Side-chain swaps in a minibinder against a Sporosarcina phage-domain protein

The target is a conserved phage C-terminal domain-containing protein from Sporosarcina, possibly a single domain of it. The site spans helical segments, their adjoining loops and a long loop near the C terminus.

Target sequence: ELDVVSVIDYLNDKTTKQFNASSKATARLVTARLREGYSVFDCQKVIDTKAREWLDDPRWQKYLRPSTLFNATNFENYLEESRGIKSPASGPPKPFELDFSKGET

Starting minibinder, 88 residues: SEVEIIINLEEEHAERLRSKLREAREKGDLEARARLARLVLRQLEESDPREYGVSAEVVREALKTLDEAPKKIDIYFDEGELYFRVNN

This is the structural model for those sequences.
Amino acid sequence: ELDVVSVIDYLNDKTTKQFNASSKATARLVTARLREGYSVFDCQKVIDTKAREWLDDPRWQKYLRPSTLFNATNFENYLEESRGIKSPASGPPKPFELDFSKGET
Amino acid sequence: SEVEIIINLEEEHAERLRSKLREAREKGDLEARARLARLVLRQLEESDPREYGVSAEVVREALKTLDEAPKKIDIYFDEGELYFRVNN
């Protein structure tokens, strides 16, 4: 709870955005990472790492958001990146293409 | 435990799926919602889910839940991303 507020305040400070720590979706994502054993410091490292890369890029600054940064798979990859470990999935997740015809027949 | 899958769909496909999900919700058609959820999850399972920010194990568990207790899975859009959540 306090840790969630701390993480989201840090994100807002670094990105000059106004995400709401009381949002159920946002709180759920951050809480899940903390319950998995990651620290507030780990969350801050992810924020720093991706803000450094994406904040000044018009194509990617929109992905500096809780649903991207604290998604379980993304978070793990970005945290590895913050530690200097190369990760094949360091960018935003690519868009999935859906074939609607498979569900109609 | 709680399962959450978050996927970024290609824009045109997202709009089509959103429309289909809205229609199913307006009609109260749980079976249509389940079919749409399975459509997405099966195609994720057939691909490499890691490329899309999704765990393959989580996809398999969600498909199992759809077969056994489809009311427990909610599928919806939030800010352009598709969510799957297991409720209860």

All structures and binding outcomes here are computed, and none has been measured. Each mutant is made from, and compared with, the best design so far, called the template. Swaps always refer to binder residues.

As a result of Ile6→Val and Asn8→His in strand 1 and His13→Ser in helix 1, predicted affinity holds about steady. Neither this mutant nor the starting design can be placed reliably on the target, so contacts offer no explanation. The starting design remains the template.

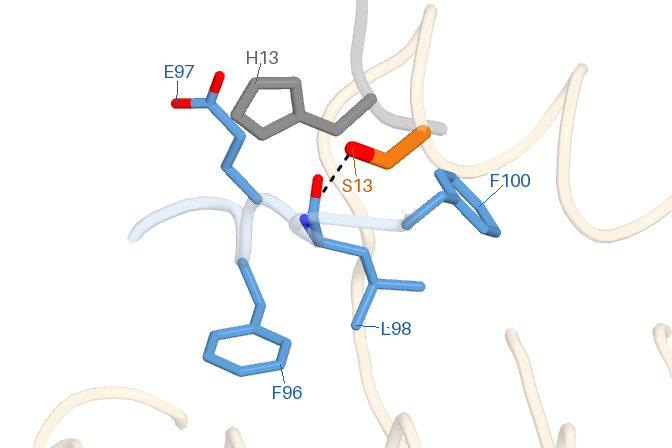
His13→Ser near target Phe96, Glu97, Leu98 and Phe100, with the old side chain gray, the new one orange and target residues blue. The close-ups each come from a single predicted structure, whose polar contacts are dashed; the discussion ignores those that don't recur across predictions.

The outcome of Val40→Ile and Gln43→Arg in helix 2, with Tyr52→Trp in a loop, is a loss of predicted binding. The binding mode is still uncertain, leaving the cause unknown, and the swaps are dropped.

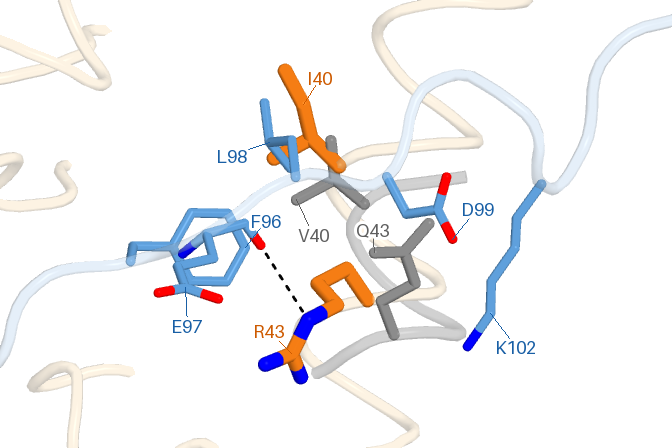
Gln43→Arg and Val40→Ile with target Phe96, Leu98, Asp99 and Lys102.

Relative to the template, His13→Ser, Leu39→Phe and Asp78→Glu make a better predicted binder, and a defined complex emerges. Binder Ser13 lies against target Leu98 and hydrogen-bonds to its backbone. In helix 2, binder Phe39 meets target Leu98, Phe100 and Lys102, while binder Glu78 in strand 2 touches target Ala25. A small hydroxyl and a broad ring plausibly suit a loop that offers both exposed backbone and hydrophobic side chains. No swap is isolated, and all three are carried forward.

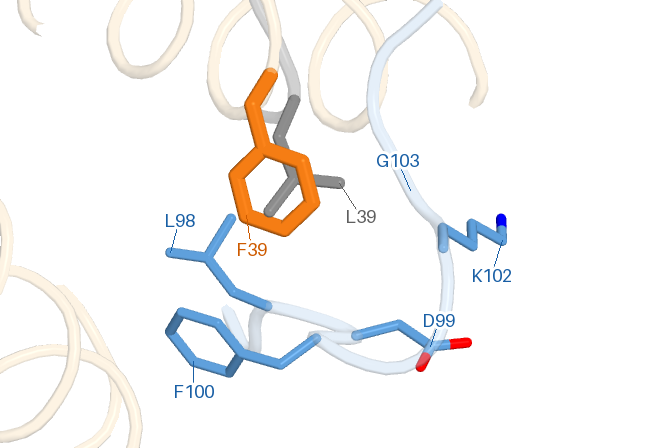
Leu39→Phe with target Leu98, Phe100 and Lys102.

Combining Asn8→His, Ser19→Ala and Arg85→Phe greatly improves predicted affinity. In strand 3, binder Arg85 sits close to the similarly charged target Arg28, whereas Phe85 rests on Arg28 and Leu29, probably replacing repulsion with nonpolar contact. Binder His8 keeps the main-chain hydrogen bond to target Phe96 and adds contact with Pro95. Binder position 19, in helix 1, makes no lasting contact in either form. Salt bridges also form from binder Glu2 to target Arg28 and from binder Glu4 to target Arg33. This mutant becomes the template.

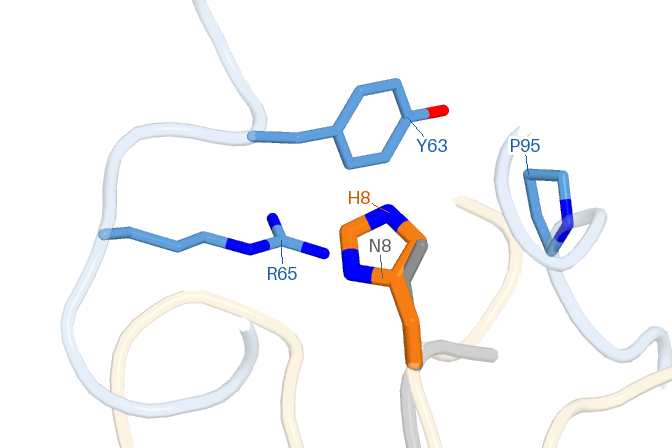
Asn8→His with target Tyr63, Arg65 and Pro95.

The mutant with Glu10→Met and Tyr76→Phe is predicted to bind more strongly than the template. Binder Glu10, in a loop, lies near the acidic target Glu97. Methionine removes that likely repulsion and spreads across target Pro95, Phe96 and Glu97, retaining the backbone bond to Phe96. In strand 2, binder Phe76 still covers target Lys24 and Ala25 but gives up the tyrosine's contact and hydrogen bond with Arg28. Among other shifts, binder Glu4 reaches target Leu29 and the Ala72 backbone, and binder Glu2 loses its salt bridge. Both swaps are kept.

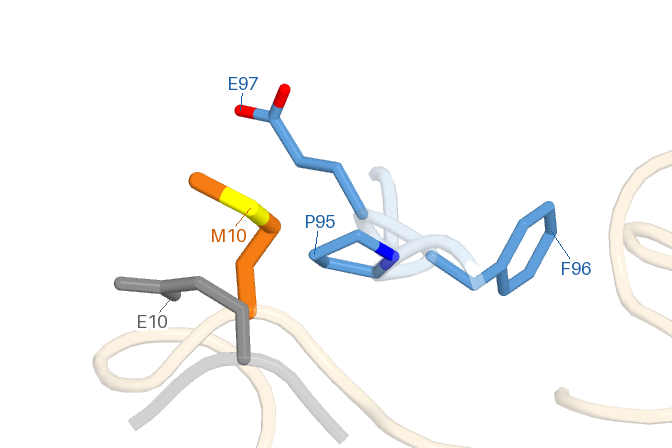
Glu10→Met with target Pro95, Phe96 and Glu97.

The main point about Ile6→Val with Arg22→Glu is that the pair weakens the modelled interaction. Binder Ile6 sits against target Leu29, while the shorter valine only grazes Leu29 and Ser67. Binder position 22, in helix 1, has no persistent contact before or after. Looser packing in this background or an indirect effect of the charge reversal could be responsible. The template is unchanged.

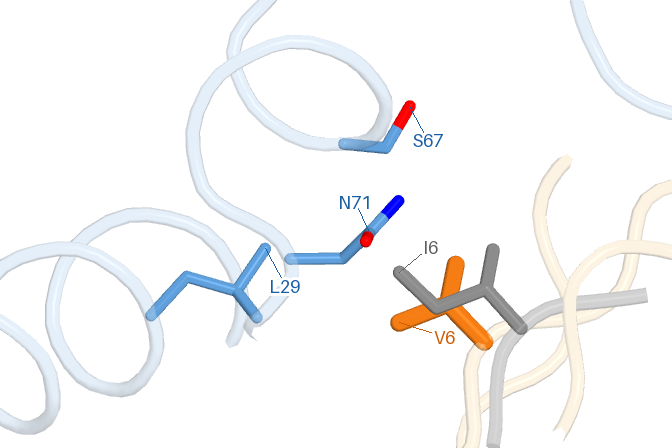
Ile6→Val with target Leu29, Ser67 and Asn71.

As a result of Ile6→Val, Arg50→Lys and Glu81→Val, predicted affinity increases. Here binder Val6 settles against target Ser67 and Asn71. In strand 3, binder position 81 trades a salt bridge with target Arg65 for contact with Ser67, while binder loop position 50 remains without a steady partner. Binder His8 and Tyr83 also close on target Ser67, the histidine adding a hydrogen bond. This snugger fit may outweigh contacts lost at target Pro95 and Leu98, and the value of valine at binder position 6 may depend on the accompanying swaps. All three enter the template.

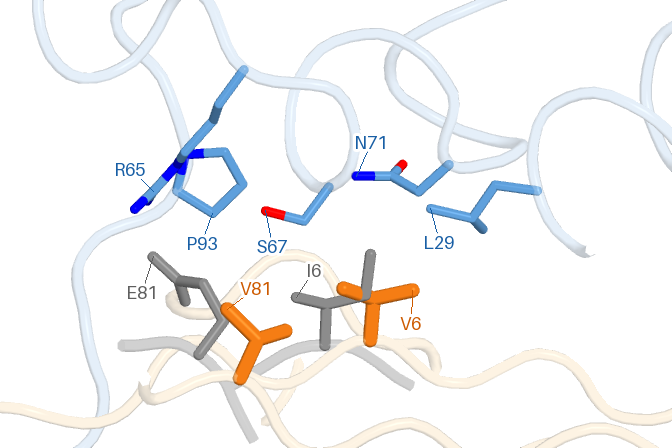
Ile6→Val and Glu81→Val with target Leu29, Arg65, Ser67 and Asn71.

The outcome of Ile7→Ala and Phe76→Trp is a large loss of predicted binding. Binder Ile7, in strand 1, only brushes target Phe96, and alanine loses even that. The bulkier binder Trp76 retains target Lys24 but not Ala25. Binder Leu9 also parts from target Leu98, and binder Glu78 loses a hydrogen bond to target Ser23. The larger ring may fit poorly, or alanine may leave the binder's own core underfilled. Neither swap is kept.

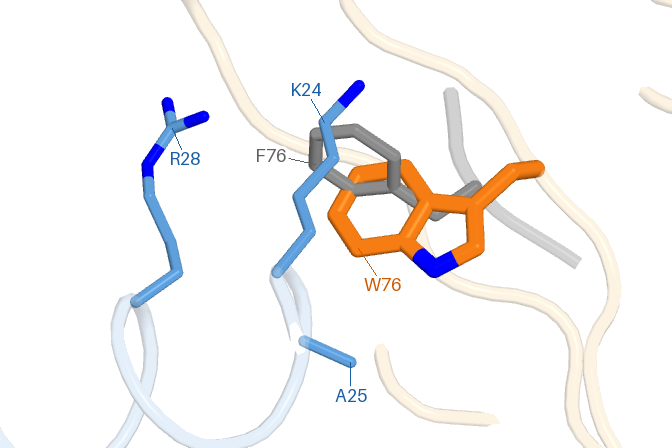
Phe76→Trp with target Lys24, Ala25 and Arg28.

Relative to the template, Val6→Ile and Glu46→Asp make a much poorer predicted binder. Binder Ile6 regains target Leu29 and keeps Asn71 but leaves Ser67. In helix 2, binder Glu46 forms a salt bridge with target Lys102 that aspartate, one methylene shorter, apparently cannot reach. The backbone of binder Val86 also loses its hydrogen bond to target Arg28. New contacts elsewhere do not appear to compensate, and the template stands.

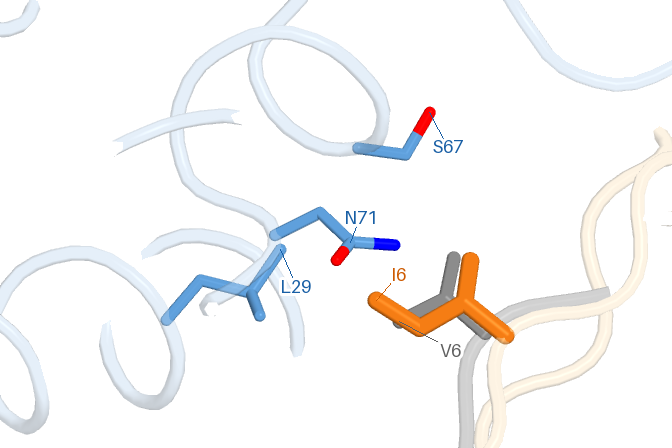
Val6→Ile with target Leu29, Ser67 and Asn71.

Combining Ile7→Val, Ala34→Ile and Ile73→Leu sharply weakens predicted affinity, and the mutant has no reliable placement. In the template, binder Ile7 scarcely reaches target Phe96, and binder Ala34 (helix 2) and Ile73 (strand 2) make no sustained target contact. The contacts therefore do not explain the loss, although disturbed packing within the binder might. The swaps are discarded.

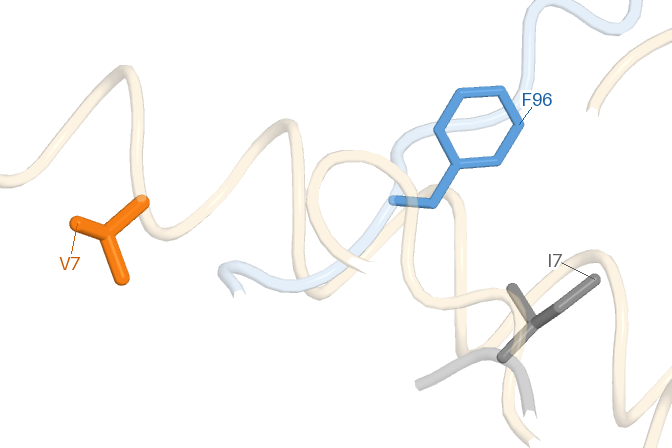
Ile7→Val with target Phe96, the mutant superimposed on the template's pose.

The mutant with Phe39→Leu, Tyr52→His and Val86→Asp is predicted to bind about as strongly as the template. Binder Phe39 by now touches target Phe100, Gly103 and Glu104, of which leucine keeps only Glu104. Binder Tyr52 spans target Lys94, Pro95 and Phe96, of which histidine keeps only Phe96. Binder position 86, in strand 3, still bonds to target Arg28, as is reasonable for a backbone interaction. Gains elsewhere, including binder Leu17 against target Phe100 and a salt bridge from binder Lys20 to target Glu104, may offset the losses. The template is retained.

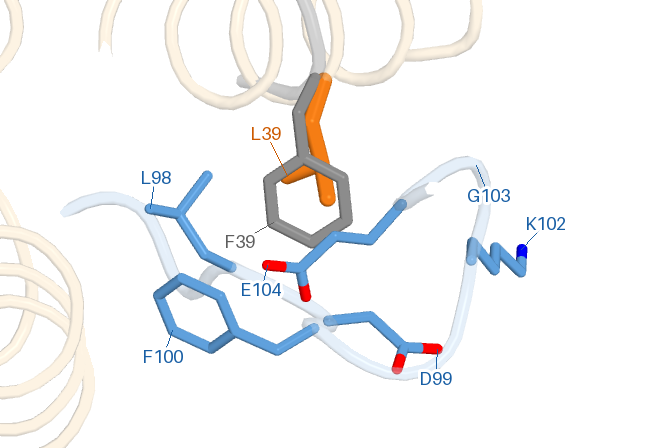
Phe39→Leu with target Phe100, Gly103 and Glu104.

The main point about Glu4→Leu with Phe85→Met is that the pair greatly weakens the modelled interaction. Binder Glu4, in strand 1, touches target Leu29, pairs with Arg33 and hydrogen-bonds to the Ala72 backbone, and leucine does none of this. Binder Met85 contacts target Lys24 and Arg28 but no longer Leu29. Losing the carboxylate and losing the flat ring could both contribute, and neither swap is adopted.

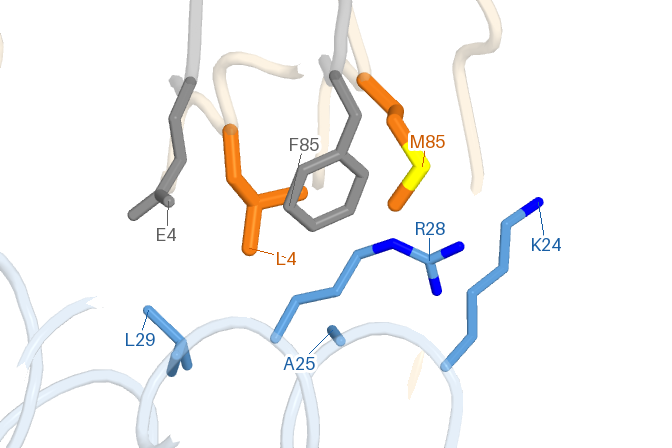
Glu4→Leu and Phe85→Met with target Lys24, Ala25, Arg28 and Leu29, the template superimposed on the mutant's pose.

As a result of Ser13→Trp, Tyr52→Ser and Asp74→Gln, predicted affinity decreases steeply. Binder Trp13 covers target Glu97, Leu98 and Phe100 but lacks the serine's hydrogen bond to the Leu98 backbone. Binder Ser52 loses the tyrosine's hold on target Lys94 through Phe96. In strand 2, binder Gln74 offers target Arg28 a hydrogen bond in place of a salt bridge. The added bulk seemingly cannot make up for these specific interactions, and the template stays.

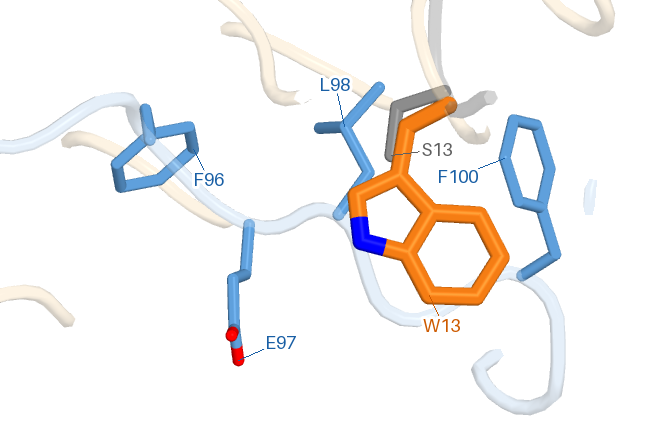
Ser13→Trp with target Glu97, Leu98 and Phe100.

The outcome of Leu9→Asn, Glu51→Asp and Glu78→Lys is a large loss of predicted binding, with no dependable model of the complex. In the template's loops, Leu9 lies against target Phe96 and Leu98, and binder Glu51 against target Lys94, while binder Glu78 hydrogen-bonds to target Ser23. A polar amide would probably suit the hydrophobic patch poorly, but the three effects cannot be separated. None is carried forward.

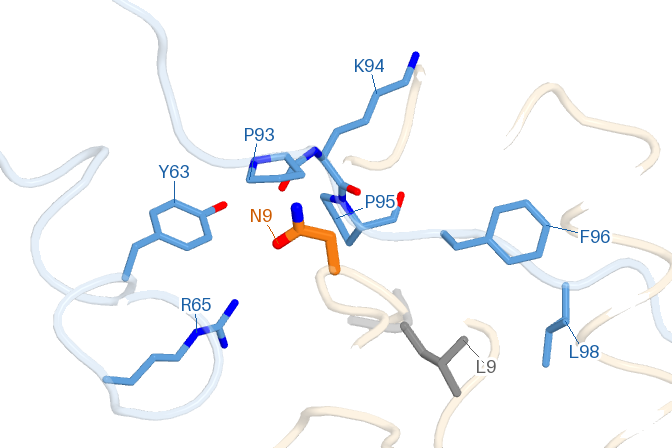
Leu9→Asn with target Pro95, Phe96 and Leu98, the mutant superimposed on the template's pose.

Relative to the template, Lys20→Arg and Phe85→Leu make a poorer predicted binder. In helix 1, binder Lys20 leans on target Phe100, a contact that arginine does not maintain. Binder Leu85 keeps target Arg28 but, like methionine, misses Leu29, suggesting that the ring spans this surface better. Binder Val6 and His8 also separate from target Ser67. The swaps are set aside.

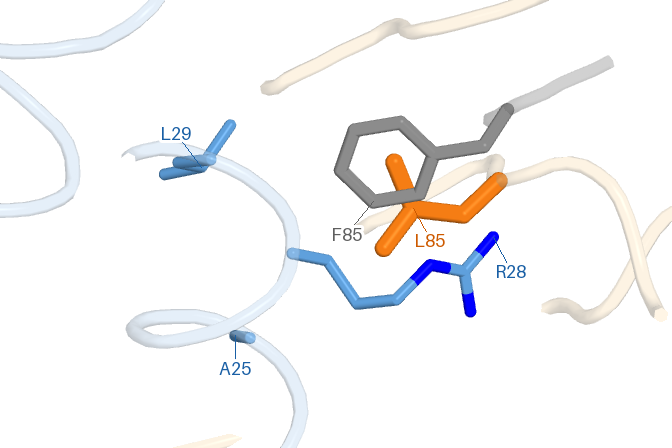
Phe85→Leu with target Ala25, Arg28 and Leu29.

Combining Glu4→Arg, Leu17→Ala and Glu51→Leu severely weakens predicted affinity and leaves the binding mode unresolved. Judging from the template, binder Arg4 would put a positive charge beside target Arg33, turning attraction into repulsion. Binder Leu17, in helix 1, only skims target Phe100 but may support the fold, and binder Glu51 contacts target Lys94, so either swap could add to the loss. The template is kept.

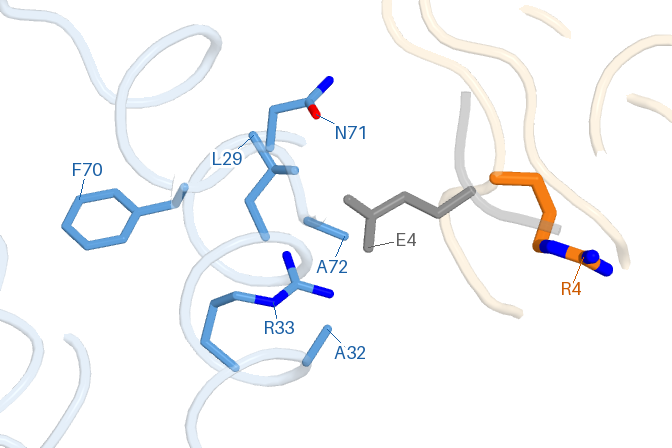
Glu4→Arg with target Leu29, Arg33 and Ala72, the mutant superimposed on the template's pose.

The best design overall carries Ile6→Val, Asn8→His, Glu10→Met, His13→Ser, Ser19→Ala, Leu39→Phe, Arg50→Lys, Tyr76→Phe, Asp78→Glu, Glu81→Val and Arg85→Phe. It is predicted to bind far better than the starting design, through a confidently modelled interface.

Final sequence: SEVEIVIHLMEESAERLRAKLREAREKGDLEARARLARFVLRQLEESDPKEYGVSAEVVREALKTLDEAPKKIDIFFEEGVLYFFVNN

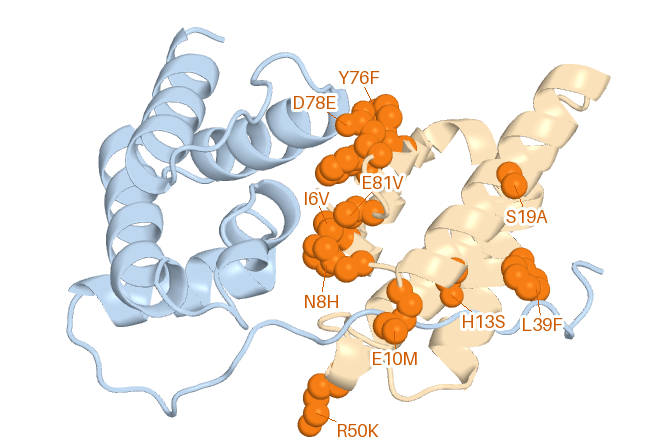
The final complex, with the target pale blue, the binder pale orange and side chains that differ from the start as orange spheres.

Because every mutant combines swaps, preferences at single positions are inferences. Along the target's C-terminal loop, the predictions favor backbone pairing surrounded by nonpolar contact. Binder His8 and Met10 pair with the main chain of target Phe96, and a small hydroxyl at binder position 13 bonds to that of target Leu98. Binder Leu9, Met10, Val40, Leu44 and Tyr52 supply the packing around these residues, and a glutamate at binder position 46 reaches target Lys102. Binder position 39 appears to accept phenylalanine or leucine, and position 52 tyrosine or histidine.

On the target's helices, the predictions favor acids at binder positions 4 and 74, facing target Arg33 and Arg28, and phenylalanines at binder positions 76 and 85, covering target Lys24, Ala25, Arg28 and Leu29. Compact valines at binder positions 6 and 81, taken together, suit the surface around target Ser67. The predictions argue against like charges beside target Arg28, Arg33 or Glu97. On the binder, they also disfavor tryptophan at position 13 or 76, small polar residues at 9 or 52, a shorter acid at 46, and changes to hydrophobic residues such as Ile7 that hardly meet the target but may hold the binder in shape.